The surface covered by the binder was a helical patch on a DUF4351 domain-containing protein from Actinomycetes. It was largely acidic, with glutamates and aspartates spread around a few leucines and alanines and a single arginine. The binder was an antibody Fv, with residues numbered sequentially along each chain, heavy and light. All structures and binding effects described here came from computation, not from measurement.

Target sequence: MSVDLSFFRSETSQRLRAEGRAEGRAEDVLLILDTRGIEVPDAARERIASCTDLDELRTWLTRAVTATTADDLFTEPEA

Starting Fv: VH: QVQLQQPGTDLVKPGASVKLSCKASGYRFTIFDMHWVKQRPGQGLEWIGNILPLSGRVNQNEKFKNKATLTVDKSSSTAYMHLSSLTSEDSAVYYCAIRIVSGGYWGQGTTLTVSS VL: DIVMTQSQKFMSTSVGDRVSVTCKASQNIGNDLAWYQQKPGQSPKALIYSATNRYSGVPDRFTGSGSGTDFTLTISDVQSEDLTEYFCEQHYSTPYTFGGGTKLEIK

Computed backbone of the complex, before any changes:
Amino acid sequence: MSVDLSFFRSETSQRLRAEGRAEGRAEDVLLILDTRGIEVPDAARERIASCTDLDELRTWLTRAVTATTADDLFTEPEA
Amino acid sequence: QVQLQQPGTDLVKPGASVKLSCKASGYRFTIFDMHWVKQRPGQGLEWIGNILPLSGRVNQNEKFKNKATLTVDKSSSTAYMHLSSLTSEDSAVYYCAIRIVSGGYWGQGTTLTVSS
Amino acid sequence: DIVMTQSQKFMSTSVGDRVSVTCKASQNIGNDLAWYQQKPGQSPKALIYSATNRYSGVPDRFTGSGSGTDFTLTISDVQSEDLTEYFCEQHYSTPYTFGGGTKLEIK
Repeated sequence: MSVDLSFFRSETSQRLRAEGRAEGRAEDVLLILDTRGIEVPDAARERIASCTDLDELRTWLTRAVTATTADDLFTEPEA
Repeated sequence: QVQLQQPGTDLVKPGASVKLSCKASGYRFTIFDMHWVKQRPGQGLEWIGNILPLSGRVNQNEKFKNKATLTVDKSSSTAYMHLSSLTSEDSAVYYCAIRIVSGGYWGQGTTLTVSS
Repeated sequence: DIVMTQSQKFMSTSVGDRVSVTCKASQNIGNDLAWYQQKPGQSPKALIYSATNRYSGVPDRFTGSGSGTDFTLTISDVQSEDLTEYFCEQHYSTPYTFGGGTKLEIK
């Protein structure tokens, strides 16, 4: 078996690292909600976990600090 | 594919302790509650408790408060249930189970026999 | 603790029939009810979540209905593999609790 040089391609490595950051950020959102005692339905849990948009995850992370329900993450705050 | 792997049987003596395992694969182990359920013939299904691997938070049936201790090892995606001070009342099949949007999945169960 | 009652422990039916298994909660549990199937020597298999929704891969002949305190699992066009045991489970509040089970038998 030879080492596949595509294993070291920058594009593949960058994508794997971005996926890892999204995974970690999603877990941080869920950890904040759990620590605050906010119930997270399974559908919301999977939506957060499957998100790969780091900016959206950052938005949810910020909202998780003050949310009263899981749906508050997905709803624009009132002006 | 979601799988919850449990050892099939365990035979222990009264007064001893046992640690039952449930190795998970095929989903994100850390973010869903792992549930434990006891089944004795003729007595139905009893919920023992659950644990969220992400935080270690446990919800437990008061009936099992002094009997069962739930833990996880996130690095191996394995949940554990420690049963102490075993009596014949503890002889049962013990399941681990999860509920996620794609399905409700149960391990095959561990048949625990407490006998001298 | 919320008591889940399946009043029929055994029900007789035939292949091709329509049968309904009932489950009653001792208090309002909204839609926080699941249905499970268990064949002898096997672990439970999840059929229905949120009282009315089939999990992926569950045949269309299984239908969940009801809310609040009265719930029903209906099996249309019963198949031979459906002649086994069914449990309801509430997860509205801890401790989560199961019904006593209903075993479908051949008539």

The starting Fv could not be placed on the target with confidence. It served as the first parent, meaning the best design so far, on which each variant was built and against which it was judged.

Owing to heavy R28E, the predicted complex weakened. The replacement reversed a charge in CDR-H1, which may have been unwelcome near an acidic surface. Neither parent nor variant had a reliable pose, however, so no particular contact could be blamed.

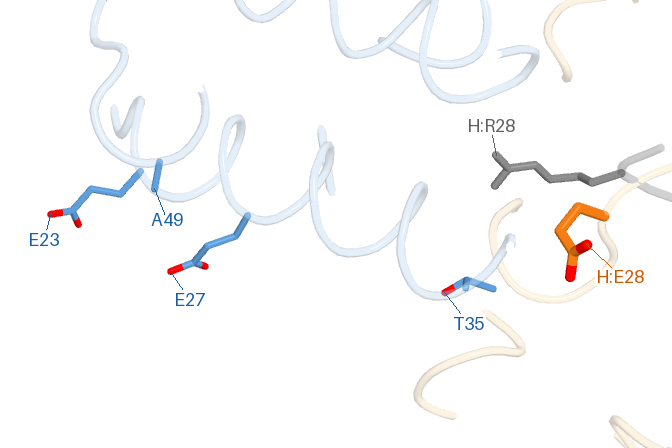
Heavy R28E with target Glu23, Glu27, Thr35 and Ala49, showing the old side chain in gray, the new one in orange and the target residues in blue. The close-ups each come from a single predicted structure, whose polar contacts are dashed; the text counts only contacts that most of the models share.

The heavy R28S+L54V variant lost predicted affinity. It shortened one side chain in CDR-H1 and another in CDR-H2, giving up a positive charge along the way. The binding mode stayed uncertain, and the two effects could not be separated.

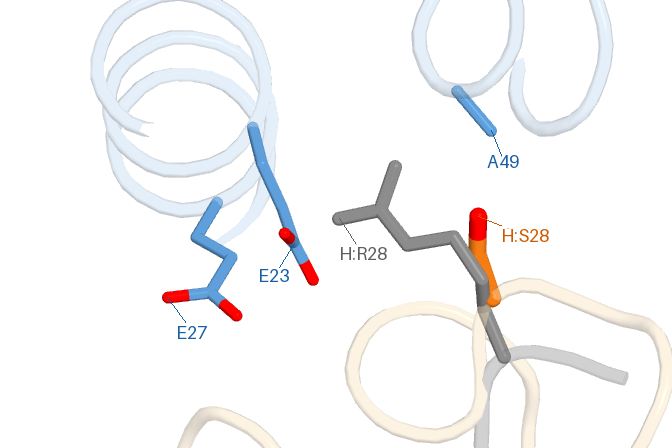
Heavy R28S with target Glu23, Glu27 and Ala49.

Heavy F32R+R57Y appeared to impair binding in the model. In effect, the pair moved a positive charge from CDR-H2 to CDR-H1 and an aromatic ring the other way. No dependable contacts emerged to explain the decline.

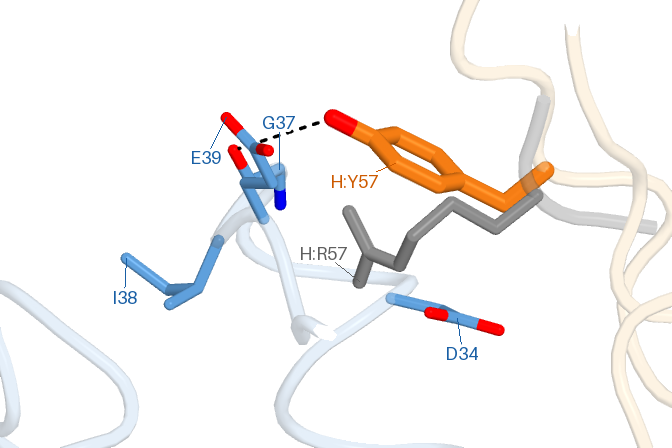
Heavy R57Y with target Asp34, Gly37, Ile38 and Glu39, the old binder being laid onto the new pose.

The heavy L54E variant was predicted to be a worse binder than the parent. A carboxylate took the place of a hydrophobic side chain in CDR-H2. Repulsion from the target's acids was a plausible cause, though the pose was too uncertain to show it.

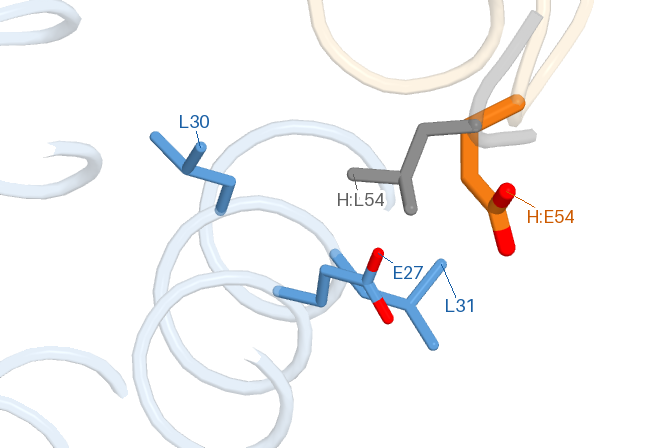
Heavy L54E with target Glu27, Leu30 and Leu31.

With heavy L54N+S55D, the modelled complex weakened. These replacements made the same loop more polar and more negative, and the Fv again found no settled position. The parent was retained.

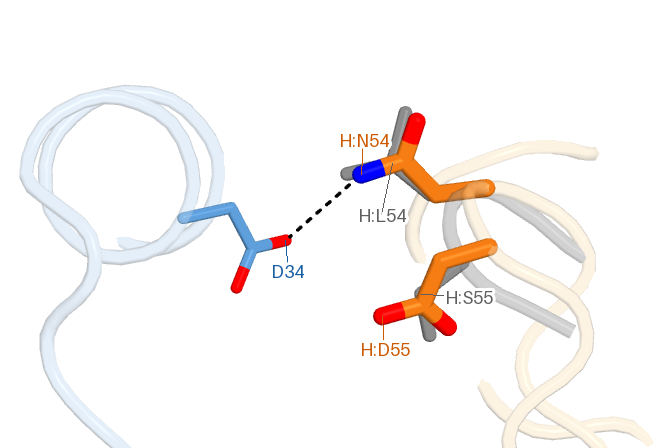
Heavy L54N+S55D with target Asp34, the old binder being laid onto the new pose.

The heavy I100R variant gained a great deal of predicted affinity and became the parent. The Fv now took up a defined pose, in which the new CDR-H3 arginine formed a salt bridge with target Glu46. Isoleucine could offer nothing to a carboxylate, whereas a long, positively charged side chain probably gave the loop an anchor. In this pose, CDR-H1 and CDR-H2 also lay against the target's helices.

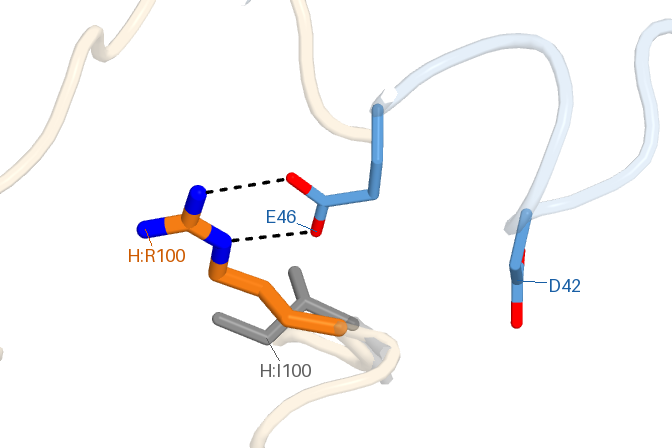
Heavy I100R with target Asp42 and Glu46.

Heavy L54T appeared to impair computed binding severely. In the parent, heavy Leu54 rested against target Glu27, Leu30 and Leu31, and with threonine there the pose was no longer dependable. A hydroxyl group was presumably a poor partner for the two target leucines, which offered a nonpolar surface and no side-chain hydrogen bonds.

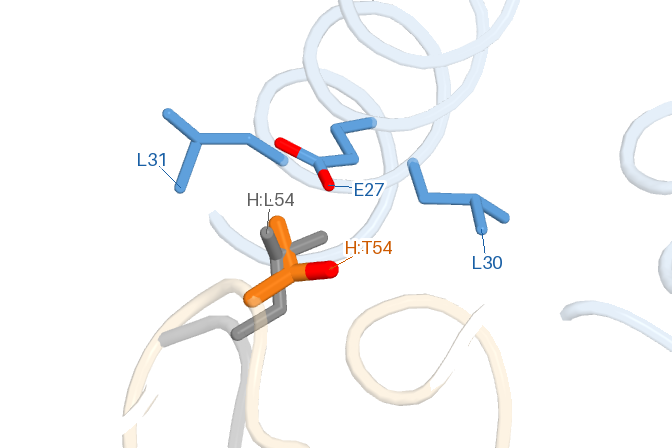
Heavy L54T with target Glu27, Leu30 and Leu31.

The heavy I31V+F32Y variant was predicted to bind better than the parent, and both replacements were carried forward. Heavy Ile31 had touched target Glu27, Leu30 and Ala49. The smaller valine kept only Leu30 of these, while preserving the backbone hydrogen bond to target Arg45. Heavy Phe32 had lain against target Arg45 and Glu46, and tyrosine maintained the Arg45 contact while hydrogen bonding to Glu46. That added hydroxyl was an attractive explanation, but neither replacement was tested alone.

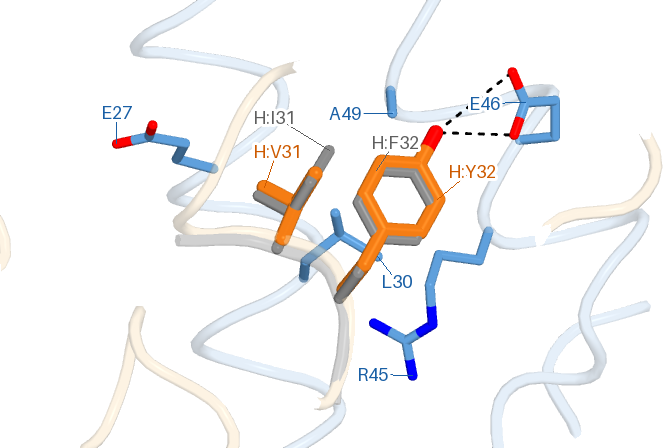
Heavy I31V+F32Y with target Glu27, Leu30, Arg45, Glu46 and Ala49.

Owing to heavy S55D+R99T, the predicted complex weakened greatly. Heavy Ser55 had been hydrogen bonded to target Asp34, and heavy Arg99 had sat against target Asp42. The variant put an acid beside the first aspartate and withdrew a positive charge from the second. Either change could have accounted for the loss of a reliable pose.

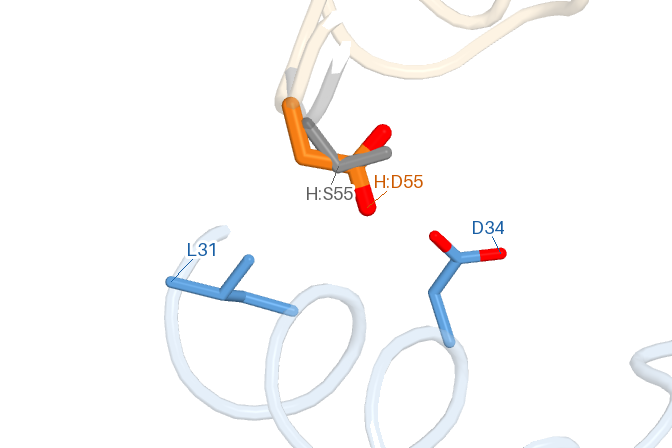
Heavy S55D with target Leu31 and Asp34.

The heavy V31M+V101F variant lost affinity in the prediction. Heavy Met31 kept the Leu30 contact and the backbone bond to Arg45, and also reached target Ala26, Glu27 and Ala49. In CDR-H3, heavy Val101 had touched target Asp42 and Glu46, whereas phenylalanine touched Ala43 and Glu46. Heavy Tyr32 also reached target Ala49, and heavy Arg99 formed a salt bridge with Asp42. These richer contacts did not explain the decline, although the larger side chains may have fitted less comfortably.

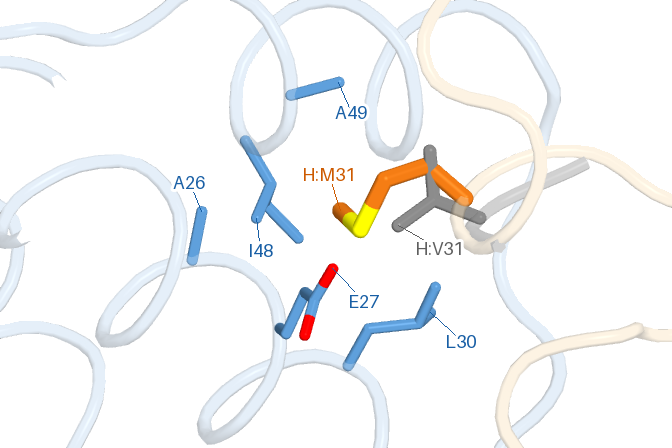
Heavy V31M with target Ala26, Glu27, Leu30, Ile48 and Ala49.

Heavy L52Y appeared to impair modelled binding badly. Heavy Leu52 in CDR-H2 had leaned on target Asp34, and the tyrosine extended to Arg45 as well. Meanwhile, heavy Ser55 lost its hydrogen bond to Asp34, heavy Val31 shifted from target Leu30 to Ala49, and heavy Tyr32 gave up packing against Arg45 for packing against Glu46. The ring seemed too bulky to fit without displacing its neighbours.

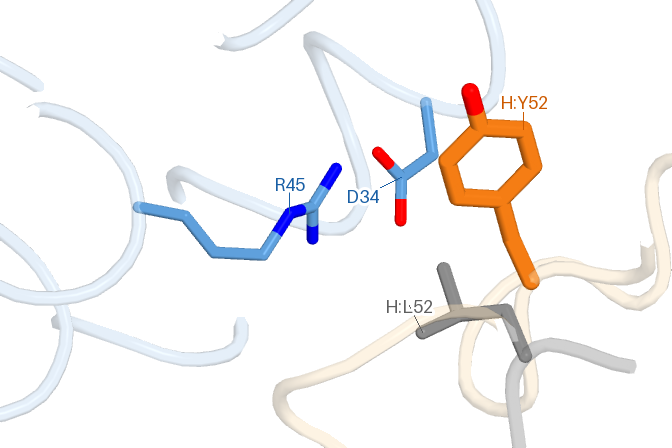
Heavy L52Y with target Asp34 and Arg45.

The heavy R28H+T30K variant was predicted to bind about as well as the parent, which was kept. Heavy Arg28 had touched target Glu23 and hydrogen bonded to the backbone of Glu23 and Ala49. Histidine instead lay against Glu23 and Glu27, with a hydrogen bond to the latter. At heavy position 30, lysine turned the threonine's hydrogen bond to Glu27 into a salt bridge, and heavy Val31 also met that glutamate. The new interactions may simply have offset the lost ones.

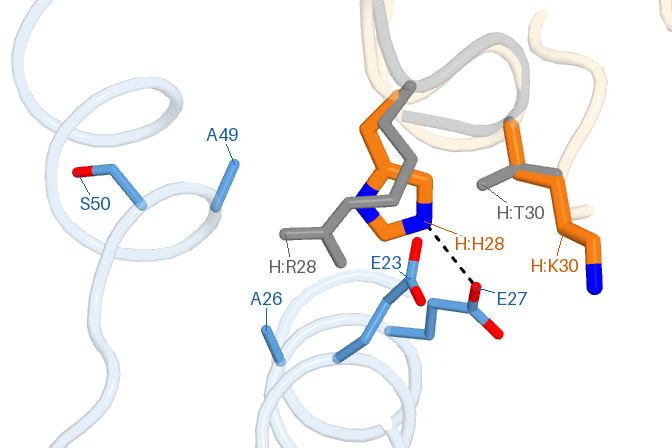
Heavy R28H+T30K with target Glu23, Ala26, Glu27, Ala49 and Ser50.

With heavy R28L+L54V, the predicted complex strengthened, and this variant became the parent. Heavy Leu28 stayed against target Glu23 but gave up the arginine's hydrogen bonds. Heavy Val54 kept target Glu27 and Leu31 and let go of Leu30. Around them, heavy Thr30 and Val31 gained packing against Glu27, and heavy Tyr32 against Ala49, suggesting that CDR-H1 had seated more closely. The credit belonged to the pair, particularly as L54V had earlier been part of a weaker variant in a different background.

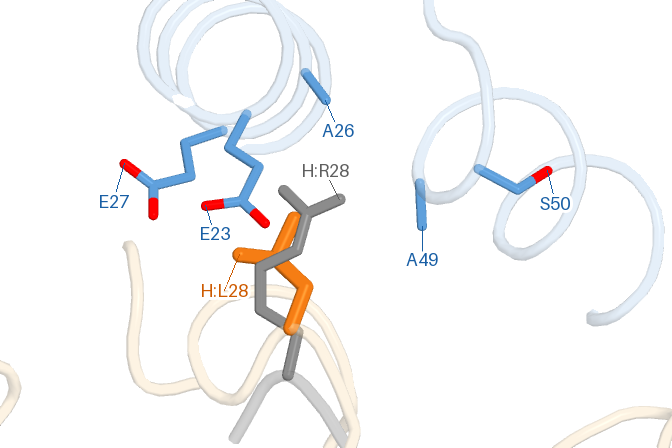
Heavy R28L with target Glu23, Ala26, Glu27, Ala49 and Ser50.

The heavy Y32L+D33R variant lost much of its predicted affinity. Leucine at heavy position 32 still touched target Arg45, but the tyrosine's Ala49 contact and hydrogen bond to Glu46 were gone. Heavy Asp33 had had no stable partner, and arginine there formed a salt bridge with target Asp34. Heavy Arg99 also gained packing against target Asp42, while heavy Val101 reached Ala43 and made a backbone hydrogen bond to Glu46. These gains evidently did not compensate, either because the tyrosine mattered more or because the new arginine carried a cost of its own.

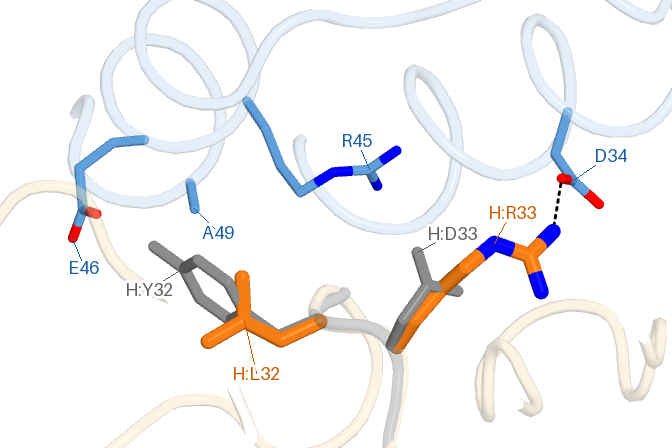
Heavy Y32L+D33R with target Asp34, Arg45, Glu46 and Ala49.

Heavy L52Y, now made on the parent carrying Leu28 and Val54, appeared to impair computed binding sharply. The leucine's packing against target Asp34 gave way to a ring that only grazed Asp34 and Arg45, while heavy Val31 picked up target Ala49. The contacts differed from those of the earlier attempt, but both results suggested that tyrosine fitted this position poorly.

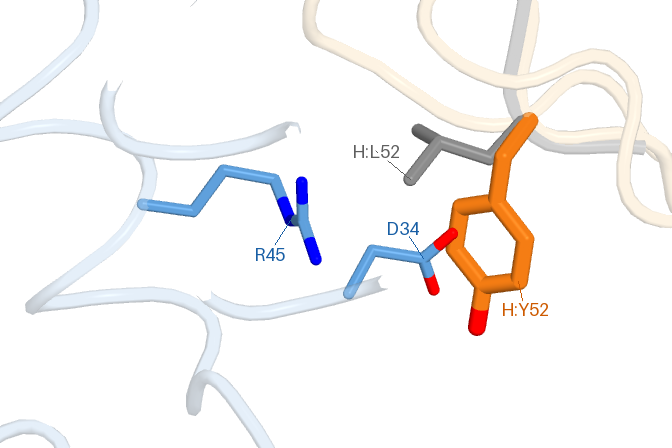
Heavy L52Y with target Asp34 and Arg45.

The heavy L28T variant was predicted to be a far worse binder than the parent. Heavy Leu28 had packed only against target Glu23, yet its replacement left the Fv without a trustworthy pose. A short, β-branched side chain may have failed to cover the aliphatic part of that glutamate, which arginine, histidine and leucine had all reached. One contact hardly explained so large an effect.

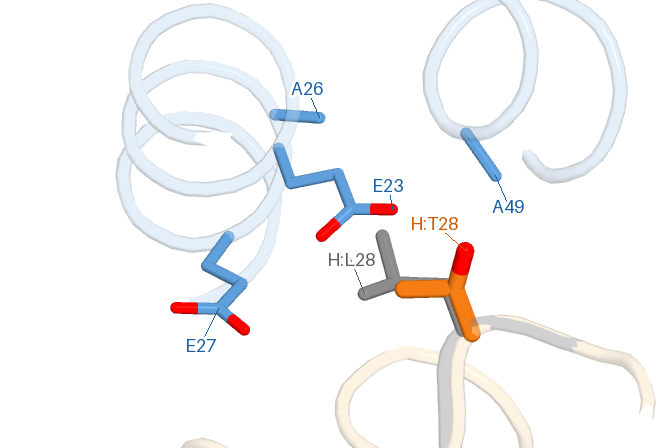
Heavy L28T with target Glu23, Ala26, Glu27 and Ala49, the variant being laid onto the earlier design's pose.

Owing to heavy L28Y+V31E, the modelled complex weakened drastically. A large ring replaced the leucine beside target Glu23, and a carboxylate replaced the valine that had packed against target Glu27 and Leu30. No convincing pose remained. An acid set between another acid and a leucine was the more obvious suspect, but the tyrosine could have contributed.

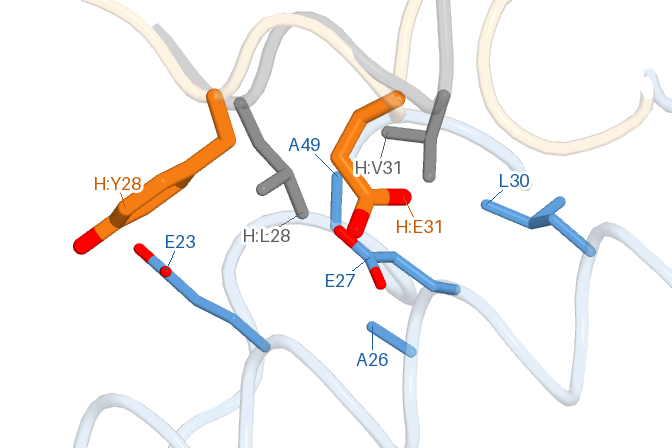
Heavy L28Y+V31E with target Glu23, Ala26, Glu27, Leu30 and Ala49, the variant being laid onto the earlier design's pose.

The heavy V54Y+S55R variant suffered a large loss of predicted affinity. Heavy Val54 had fitted against target Glu27 and Leu31, with heavy Ser55 hydrogen bonded to Asp34, and the variant could not be placed reliably. Although arginine suited the aspartate in charge, two large side chains in adjacent positions probably crowded this part of CDR-H2.

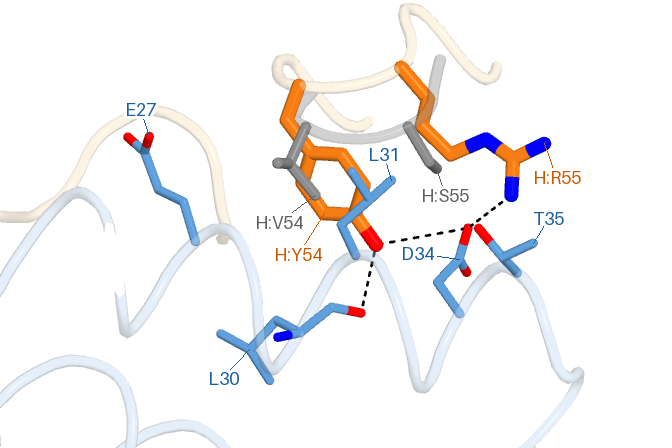
Heavy V54Y+S55R with target Glu27, Leu30, Leu31, Asp34 and Thr35.

The best design overall therefore carried heavy R28L+I31V+F32Y+L54V+I100R, with the light chain unchanged. It was predicted to bind far better than the starting Fv, although confidence in its interface was only moderate.

Final Fv: VH: QVQLQQPGTDLVKPGASVKLSCKASGYLFTVYDMHWVKQRPGQGLEWIGNILPVSGRVNQNEKFKNKATLTVDKSSSTAYMHLSSLTSEDSAVYYCAIRRVSGGYWGQGTTLTVSS VL: DIVMTQSQKFMSTSVGDRVSVTCKASQNIGNDLAWYQQKPGQSPKALIYSATNRYSGVPDRFTGSGSGTDFTLTISDVQSEDLTEYFCEQHYSTPYTFGGGTKLEIK

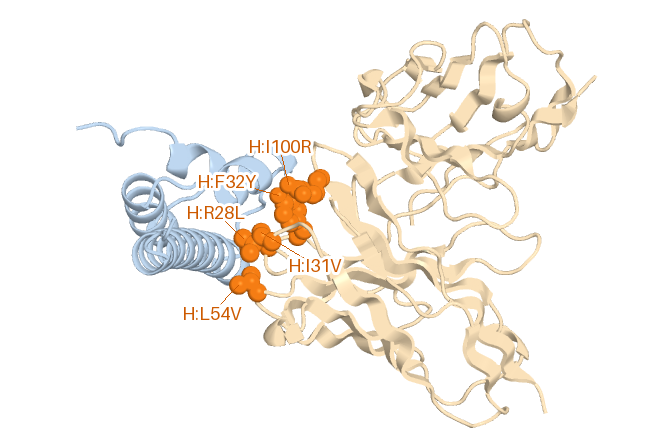
The whole final complex, with the target in pale blue, the binder in pale orange and the side chains that differ from the start as orange spheres.

Taken together, the predictions favored an interface carried by the three heavy-chain loops, with positive charges at specific acids. In CDR-H3, Arg100 paired with target Glu46 and Arg99 with target Asp42, while Val101 packed against both acids. Of these, Arg100 had the clearest support from a single replacement. In CDR-H2, Arg57 formed a salt bridge with target Asp34, alongside a hydrogen bond from Ser55 and packing from Leu52.

Elsewhere, the predictions favored modest aliphatic side chains: heavy Leu28 on target Glu23, heavy Val31 on Glu27 and Leu30, and leucine or valine at heavy 54 against Glu27 and Leu31. They also favored hydrogen bond donors facing the glutamates, with heavy Thr30 at target Glu27 and heavy Tyr32 at Glu46, its ring lying against Arg45 and Ala49.

The changes to avoid, on these predictions, were new acids at heavy 28, 31, 54 or 55, threonine at heavy 28 or 54, and tyrosine at heavy 52. Added bulk at heavy 31, 54, 55 and 101 was also disfavored, although that evidence, like that for acids at 31 and 55, came only from paired replacements. Extra contacts and salt bridges did not by themselves improve predicted binding, and seemed useful only where the surrounding loop still fitted the helices.